A glutamate on an exposed helix sits amid the surface that this antibody Fv covers on its target, a putative quinol monooxygenase from Celeribacter. Every structure and effect described here is computed from predicted interfaces, not measured.

Target: MYKFIITIDLQKDTRDMILARAPAAQKATREEPGCIAYDFYTCTDNPDRLVFVETWRDEAAHAEHMEYEHTKSFIAFHEQFHKSLTFETINIASPTD

Starting design: VH: EVQLVESGGGLVQPKGSLKLSCAASGFTLNKRIMNWVRQAPGKGLEWVARISMKFYGSVTYYADSVKDRFTISRDDSQSMLYLQMNNLKTEDTAMYYCVRGGIDYWGQGTSVTVSS VL: DIQMTQSPASLSASVGETVTITCRASGNIEILLAWFQQKQGKSPQLLVYNAKVLADGVPSRFSGSGSGTQYSLKINSLQPEDFGSYYCQHNDGFQWTFGGGTKLEIK

In silico complex, binder last:
Amino acid sequence: MYKFIITIDLQKDTRDMILARAPAAQKATREEPGCIAYDFYTCTDNPDRLVFVETWRDEAAHAEHMEYEHTKSFIAFHEQFHKSLTFETINIASPTD
Amino acid sequence: EVQLVESGGGLVQPKGSLKLSCAASGFTLNKRIMNWVRQAPGKGLEWVARISMKFYGSVTYYADSVKDRFTISRDDSQSMLYLQMNNLKTEDTAMYYCVRGGIDYWGQGTSVTVSS
Amino acid sequence: DIQMTQSPASLSASVGETVTITCRASGNIEILLAWFQQKQGKSPQLLVYNAKVLADGVPSRFSGSGSGTQYSLKINSLQPEDFGSYYCQHNDGFQWTFGGGTKLEIK
């Protein structure tokens, strides 16, 4: 399981345009065989922050996600508004047998 | 403080090559999209090329007028953005600007003249 | 591809006047439009993005408006430092298209 959080600080007043495109991107991505979760969150006290929380079957599934046209199109759109980005992987302990 | 300083412009003959550089400071270069924009003498602004953030694979985009002749690239260790210009034409004569992502910072420009 | 038609190409006005510059797109650009100022011999500077959002440090005498295919930049109470060239710009997600420019000259 491959899980990470992307925290994005945006150029002022650009978050809502990105969020308007989020449902189509989420629908297409959640139909990918390797997608477990693909969720977007807002910060309650910072209107210029957007958080992506993604869970993939493995790193290969995420690599395949990056090759889809719906992924490339959404990234090309929202990337233009980034002021900064942080990426944090989350280690998920496996159940003991 | 954010700074963008272009260099490498000059006089070059048609079909020649030139490599422009943009020294970036005050931010992490590969965490922002970067662009080149040019302005021919007495003319308006024309977008030339874009490189995406390293996180998204440093994908490159080009205006049709320069596609297959120009290459945008980045050296993260030196905080340098480049524009390799090959097979230059007289219409490539312009001031070339390095521009950061959200269009919020422009360098001072470097002048390229393509002439016999 | 979207074409941007900017008008007028040149404009003369006196200090203290109010002027409006327009930019028309060949198709709906969904407020993805910015305005730049370029003073003689200088780099362009961002004034407005997303049609109406003022960039940091831009005086409130500048304002942007519009939707769909028609957009305007309004400059109230012109100051001597406002003369120069003005450009609109559309960003379609990965490439930029500039208007042809408006030269603003102070009488």
């Amino acid at each position: 399981m491959y899980k990470f959080i992307i925290t994005i600080d945006l150029q002022k007043d650009t978050r809502d345009m990105i969020l308007a495109r989020a449902p189509a991107a989420q629908k297409a991505t959640r139909e990918e065989p390797g997608c477990i979760a693909y969720d977007f969150y807002t910060c309650t006290d910072n209107p210029d922050r957007l958080v992506f929380v993604e869970t993939w079957r493995d790193e290969a599934a995420h690599a395949e996600h990056m090759e889809y046209e719906h992924t490339k199109s959404f990234i090309a759109f929202h990337e233009q508004f980034h002021k900064s980005l942080t990426f944090e992987t989350i280690n998920i302990a496996s159940p003991t047998d | 403080e954010v700074q963008l300083v272009e260099s490498g412009g000059g006089l070059v003959q048609p079909k020649g090559s030139l490599k422009l550089s943009c020294a970036a400071s005050g931010f992490t270069l590969n965490k922002r999209i970067m662009n080149w924009v040019r302005q021919a003498p007495g003319k308006g602004l024309e977008w030339v090329a874009r490189i995406s953030m390293k996180f998204y694979g440093s994908v490159t985009y080009y205006a049709d007028s320069v596609k297959d002749r120009f290459t945008i690239s980045r050296d993260d260790s030196q905080s340098m953005l480049y524009l390799q210009m090959n097979n230059l034409k007289t219409e490539d004569t312009a001031m070339y600007y390095c521009v950061r992502g959200g269009i919020d910072y422009w360098g001072q420009g470097t002048s390229v003249t393509v002439s016999s | 591809d979207i074409q941007m038609t900017q008008s007028p190409a040149s404009l003369s006005a006196s200090v203290g006047e109010t002027v409006t510059i327009t930019c028309r797109a060949s198709g709906n650009i969904e407020i993805l439009l910015a305005w730049f100022q370029q003073k003689q011999g200088k780099s362009p500077q961002l004034l407005v993005y997303n049609a109406k959002v003022l960039a940091d440090g831009v005086p409130s005498r500048f304002s942007g408006s519009g939707s769909g295919t028609q957009y305007s930049l309004k400059i109230n109470s012109l100051q001597p430092e406002d003369f120069g060239s003005y450009y609109c710009q559309h960003n379609d997600g990965f490439q930029w298209t500039f208007g042809g420019g408006t030269k603003l000259e102070i009488k």

That glutamate is E79. VH meets it and the neighbouring strands, while VL reaches along the helix and across to the stretch from Q11 to R21. Binder residues are marked VH or VL, and unmarked residues belong to the target. Numbering is sequential along each chain.

## Mutant 1

VH I33 rests against E79 and Q80, and VH F55 against I6, L85 and F87. In the model, does VH I33A + VH F55H tighten or loosen the complex?

Result: It loosens the modelled complex. The alanine misses Q80 and the histidine misses I6, so reduced nonpolar coverage at either position may be responsible.

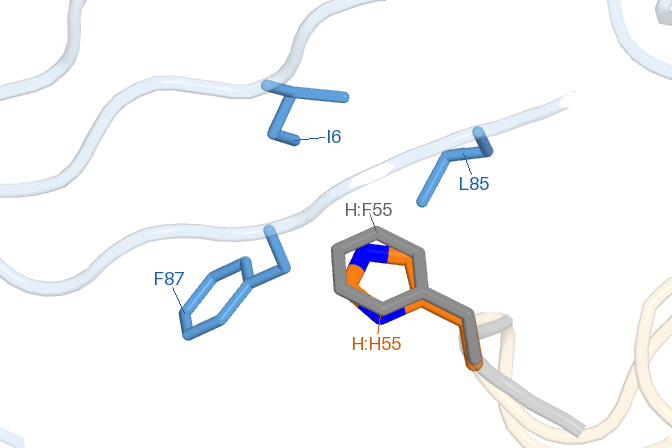
VH F55H beside I6, L85 and F87, with the old side chain gray, the new one orange and the target blue. In every panel, a dashed line is a polar contact in that particular model; the text counts only contacts that most of the models share.

## Mutant 2

VH I33 touches E79 and Q80, while VL G93 only grazes A76, F77 and Q80. Does VH I33N + VL G93N bring stronger predicted binding than the running best, still the starting design?

Result: No, predicted binding weakens greatly. VL N93 hydrogen-bonds to S73, but VH N33 loses Q80, and E79 loses its bonds to VH R50 and VH M53. A polar residue at VH 33 may unsettle this region.

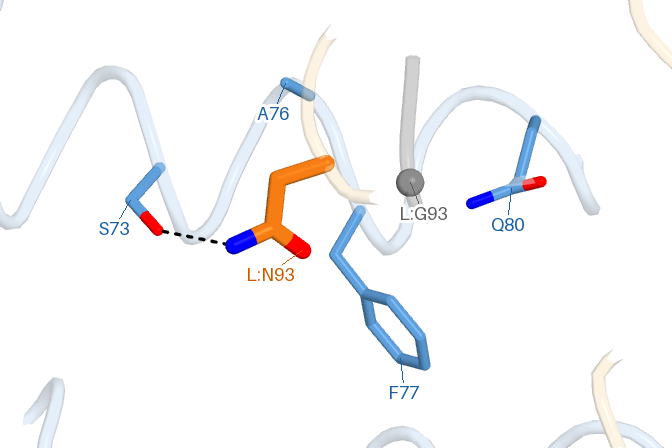
VL G93N with S73, A76, F77 and Q80.

## Mutant 3

VH M53 lies against E79 and H82, bonding to E79 through its backbone. VL Y49 covers Q11 and K12 and bonds to the K12 backbone. How does VH M53K + VL Y49V compare with the running best?

Result: It is predicted to bind far more weakly. The lysine keeps the old contacts and adds a hydrogen bond to H82, whereas the valine makes no lasting contact. Losing the tyrosine is the likelier cause.

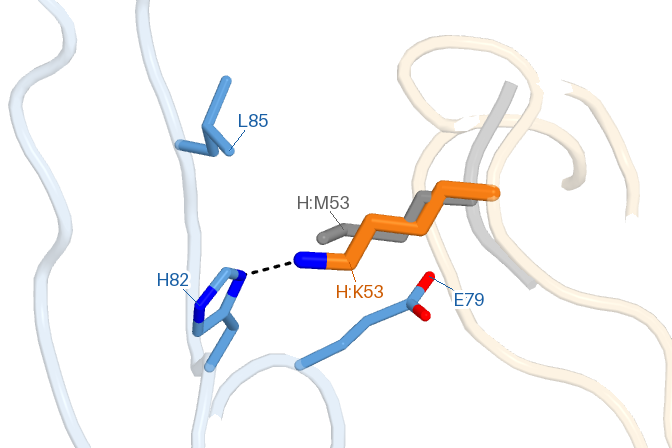
VH M53K with E79, H82 and L85.

## Mutant 4

VL N50 bonds to the D13 backbone and touches M17, and VH I33 meets E79 and Q80. Does VH I33N + VL N50K tighten or loosen the modelled complex?

Result: It loosens it greatly. The lysine preserves both contacts. VH N33 hydrogen-bonds to E79 but again loses Q80, and the VH M53 backbone bond disappears, adding to the suspicion that asparagine fits poorly.

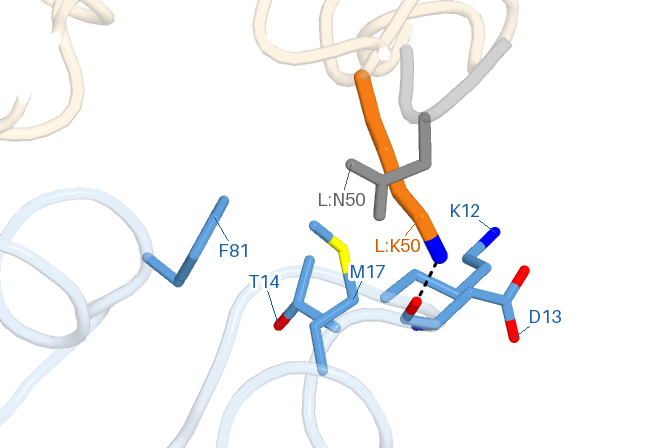
VL N50K with K12, D13, T14 and M17.

## Mutant 5

VH R50 forms a salt bridge with E79 and bonds to the A76 backbone, while VL Y49 lies over Q11 and K12. Does VH R50Q + VL Y49H strengthen predicted binding?

Result: No, it weakens sharply. The neutral glutamine cannot form a salt bridge and has no persistent contact, while the histidine only brushes the loop. Either loss could account for the drop.

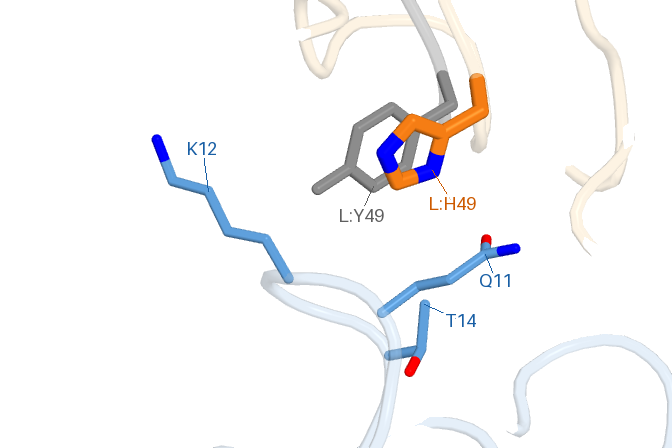
VL Y49H with Q11, K12 and T14.

## Mutant 6

VH G102, in CDR-H3, offers a backbone hydrogen bond to Q11. How does VH G102P compare with the running best?

Result: It is predicted to bind more tightly and becomes the running best. The proline nestles against Q11, F81 and K83. Its ring probably fills empty space and may stiffen the loop, outweighing a lost bond from VH R32 to H82.

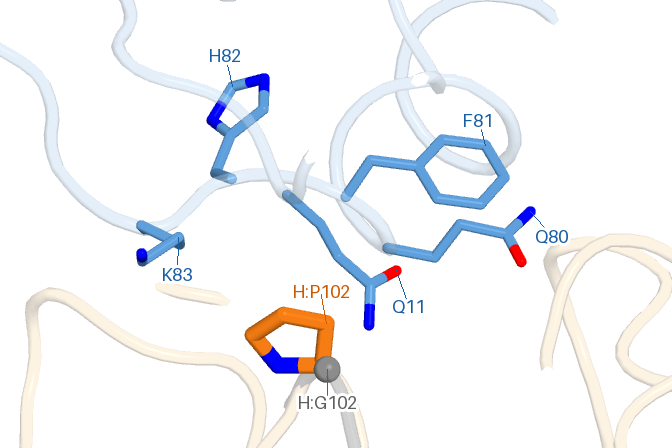
VH G102P with Q11, F81 and K83.

## Mutant 7

VL F94, in CDR-L3, leans on A76. In the model, does VL F94V tighten or loosen the complex?

Result: Neither; predicted binding is about the same, and the running best stands. Valine hardly reaches A76, suggesting that the ring's contact contributes little.

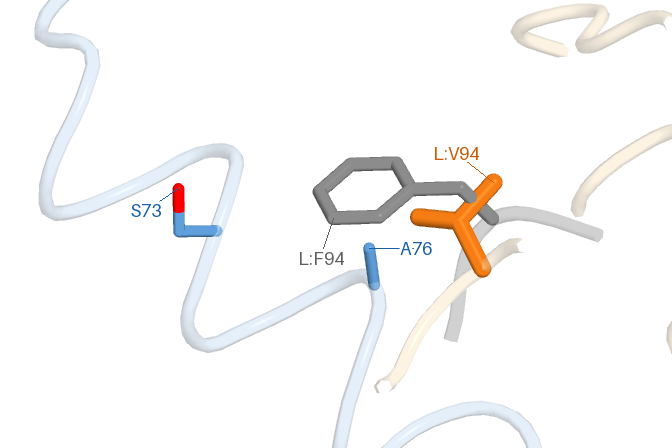
VL F94V with S73 and A76.

## Mutant 8

VH Y56 lies among I75, H78, E79, H82 and L85, and VL Y49 covers Q11 and K12. Does VH Y56T + VL Y49Q bring stronger predicted binding?

Result: No, it becomes much weaker. Threonine retains only I75 and glutamine only Q11, and the VH M53 backbone bond is lost. Neither replacement seems able to supply a tyrosine's broad, flat surface.

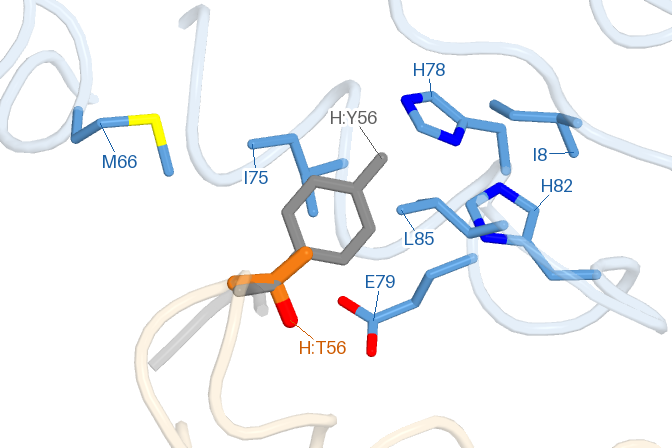
VH Y56T with I75, H78, E79, H82 and L85.

## Mutant 9

VL I31, in CDR-L1, touches M17. How does VL I31F compare with the running best?

Result: It is predicted to bind about equally and is not kept. The phenylalanine finds no stable partner, so this contact with M17 appears dispensable.

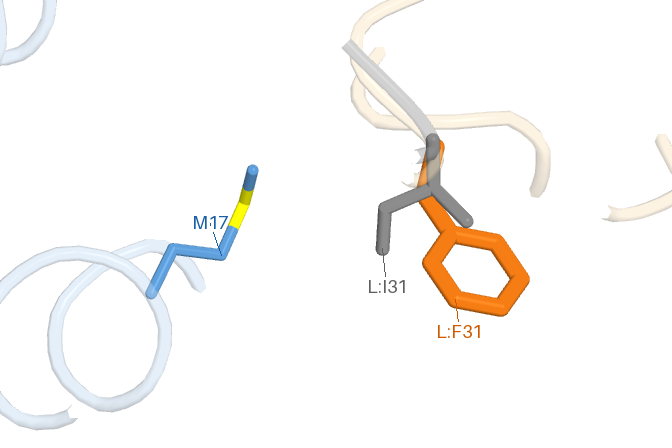
VL I31F with M17.

## Mutant 10

VH Y56 spans the patch from I75 to L85, and VL N91 touches and hydrogen-bonds to Q80. Does VH Y56R + VL N91D tighten or loosen the modelled complex?

Result: It appears to loosen it greatly, though the binder cannot be placed with confidence. No dependable contacts are available to explain the result.

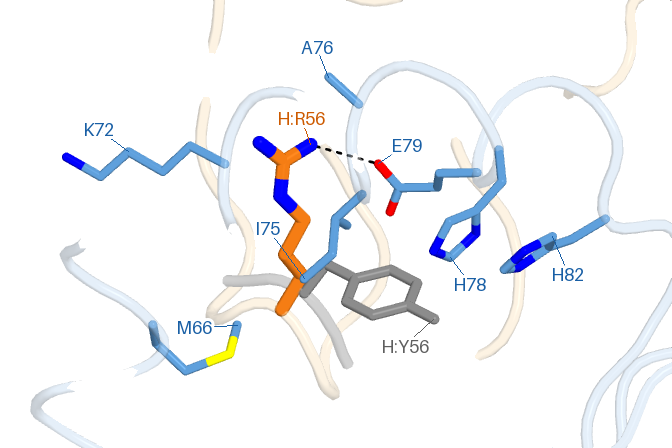
VH Y56R with I75, H78, E79 and H82.

## Mutant 11

VL V53 rests on D13, and VH Y56 lies between the helix and L85. Does VH Y56R + VL V53A strengthen predicted binding?

Result: No, it falls steeply. Alanine scarcely meets D13, arginine keeps only I75, and VH M53 comes away from E79. Despite the nearby negative charge, a flexible cation seems a poor substitute for the ring.

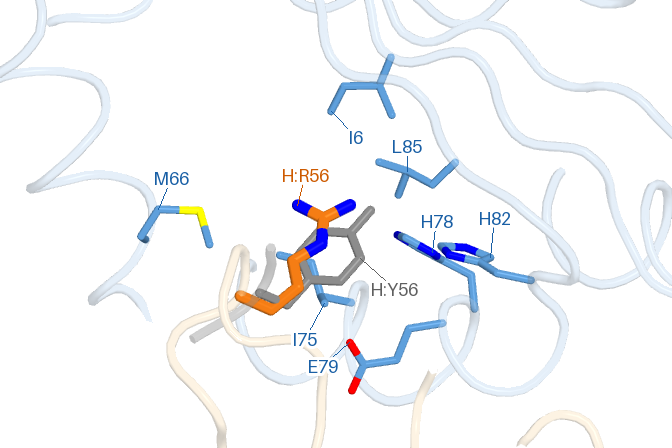
VH Y56R with I75, H78, E79, H82 and L85.

## Mutant 12

VH I33 sits against E79 and Q80, and VL G93 skims A76, F77 and Q80. How does VH I33L + VL G93D compare with the running best?

Result: It is predicted to bind more tightly, and both mutations join VH G102P in the running best. Leucine preserves the contacts with E79 and Q80. Aspartate bonds to S73, touches F77 and takes over from VL E30 as the salt-bridge partner of R21. These additions plausibly help, although neither mutation is tested alone.

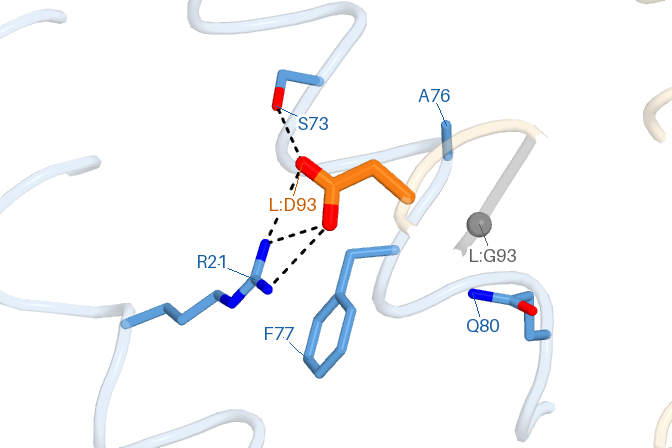
VL G93D with R21, S73 and F77.

## Mutant 13

VH R32 lies along K83 and bonds to its backbone, while VH F55 covers I6, L85 and F87. Does VH R32L + VH F55I tighten or loosen the modelled complex?

Result: Neither; it is essentially unchanged, and the running best stays. Leucine still touches K83, and isoleucine keeps L85 and F87. Nonpolar contact may be enough, without the arginine's bond or the reach to I6.

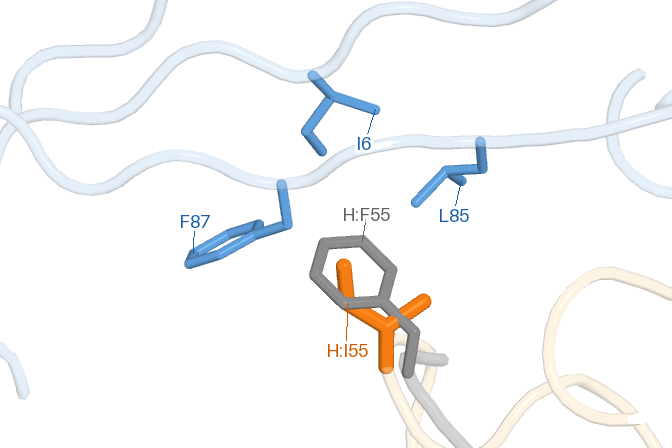
VH F55I with I6, L85 and F87.

## Mutant 14

VH K31 now hydrogen-bonds to the L85 backbone. Does VH K31N bring stronger predicted binding?

Result: No; it roughly matches the running best and is set aside. The shorter asparagine only grazes K83 and L85, so the lysine's bond seems to add little.

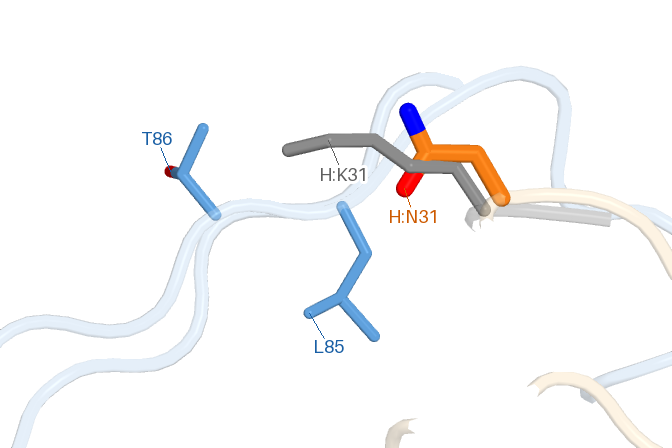
VH K31N with L85 and T86.

## Mutant 15

VH Y56 now touches I75, E79, H82 and L85. How does VH Y56T compare with the running best?

Result: It is predicted to bind more weakly. Threonine keeps I75 and hydrogen-bonds to E79, but H82, L85 and the VH M53 backbone bond are lost. This lone mutation suggests that the new bond cannot replace the ring's coverage.

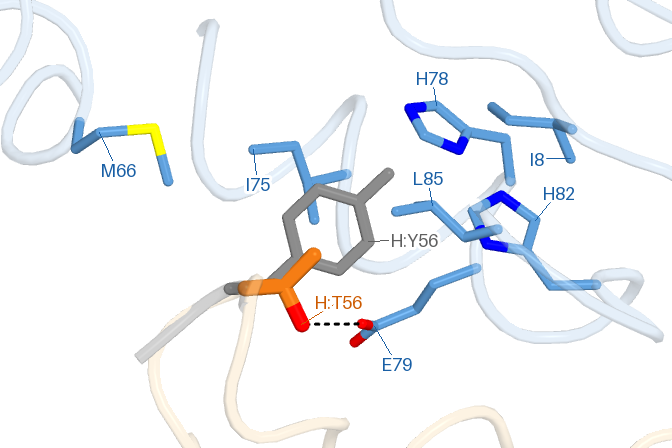
VH Y56T with I75, E79, H82 and L85.

## Mutant 16

VH R32 touches K83 and bonds to its backbone, and VH M53 meets E79 and H82. Does VH R32M + VH M53A tighten or loosen the modelled complex?

Result: Neither; it stays about level, and the running best stands. Methionine touches H82 and K83, and alanine keeps the backbone bond to E79, which may matter more than the side chain here. The VH R50 salt bridge disappears without evident net cost.

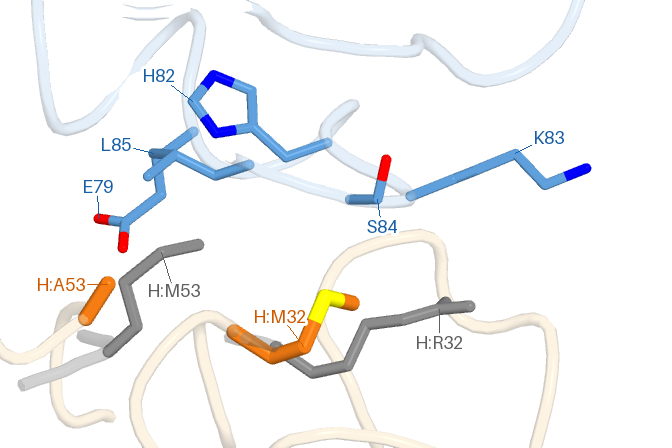
VH R32M + VH M53A with E79, H82 and K83.

## What the target wants

The best design overall is mutant 12, which carries VH I33L + VH G102P + VL G93D and is predicted to bind more tightly than the start.

Final design: VH: EVQLVESGGGLVQPKGSLKLSCAASGFTLNKRLMNWVRQAPGKGLEWVARISMKFYGSVTYYADSVKDRFTISRDDSQSMLYLQMNNLKTEDTAMYYCVRGPIDYWGQGTSVTVSS VL: DIQMTQSPASLSASVGETVTITCRASGNIEILLAWFQQKQGKSPQLLVYNAKVLADGVPSRFSGSGSGTQYSLKINSLQPEDFGSYYCQHNDDFQWTFGGGTKLEIK

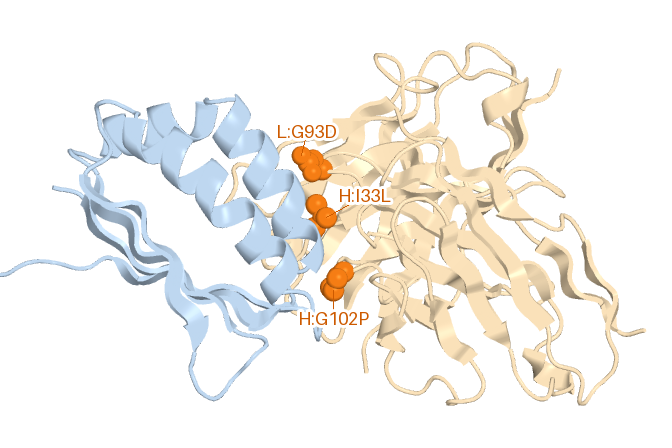
The final complex, with the target pale blue, the binder pale orange and the changed side chains as orange spheres.

The predictions favor surrounding E79 and Q80 with close-fitting side chains: tyrosine at VH 56, leucine or isoleucine at VH 33, and proline at VH 102 against Q11, F81 and K83. Every modelled complex that visibly loses the VH 53 backbone bond to E79 is weaker. Aspartate at VL 93 suits R21 and S73, at least alongside VH L33.

Tyrosine at VL 49 and arginine at VH 50 look worth keeping, though they are only ever replaced alongside other mutations. The strand patch at L85 and F87 appears to prefer a nonpolar residue at VH 55. VH 31, VH 32, the VH 53 side chain, VL 31 and VL 94 seem more forgiving.

The predictions argue against small or polar residues at VH 33, and against trading either tyrosine's broad contact for a smaller or charged side chain, even one that offers a new hydrogen bond.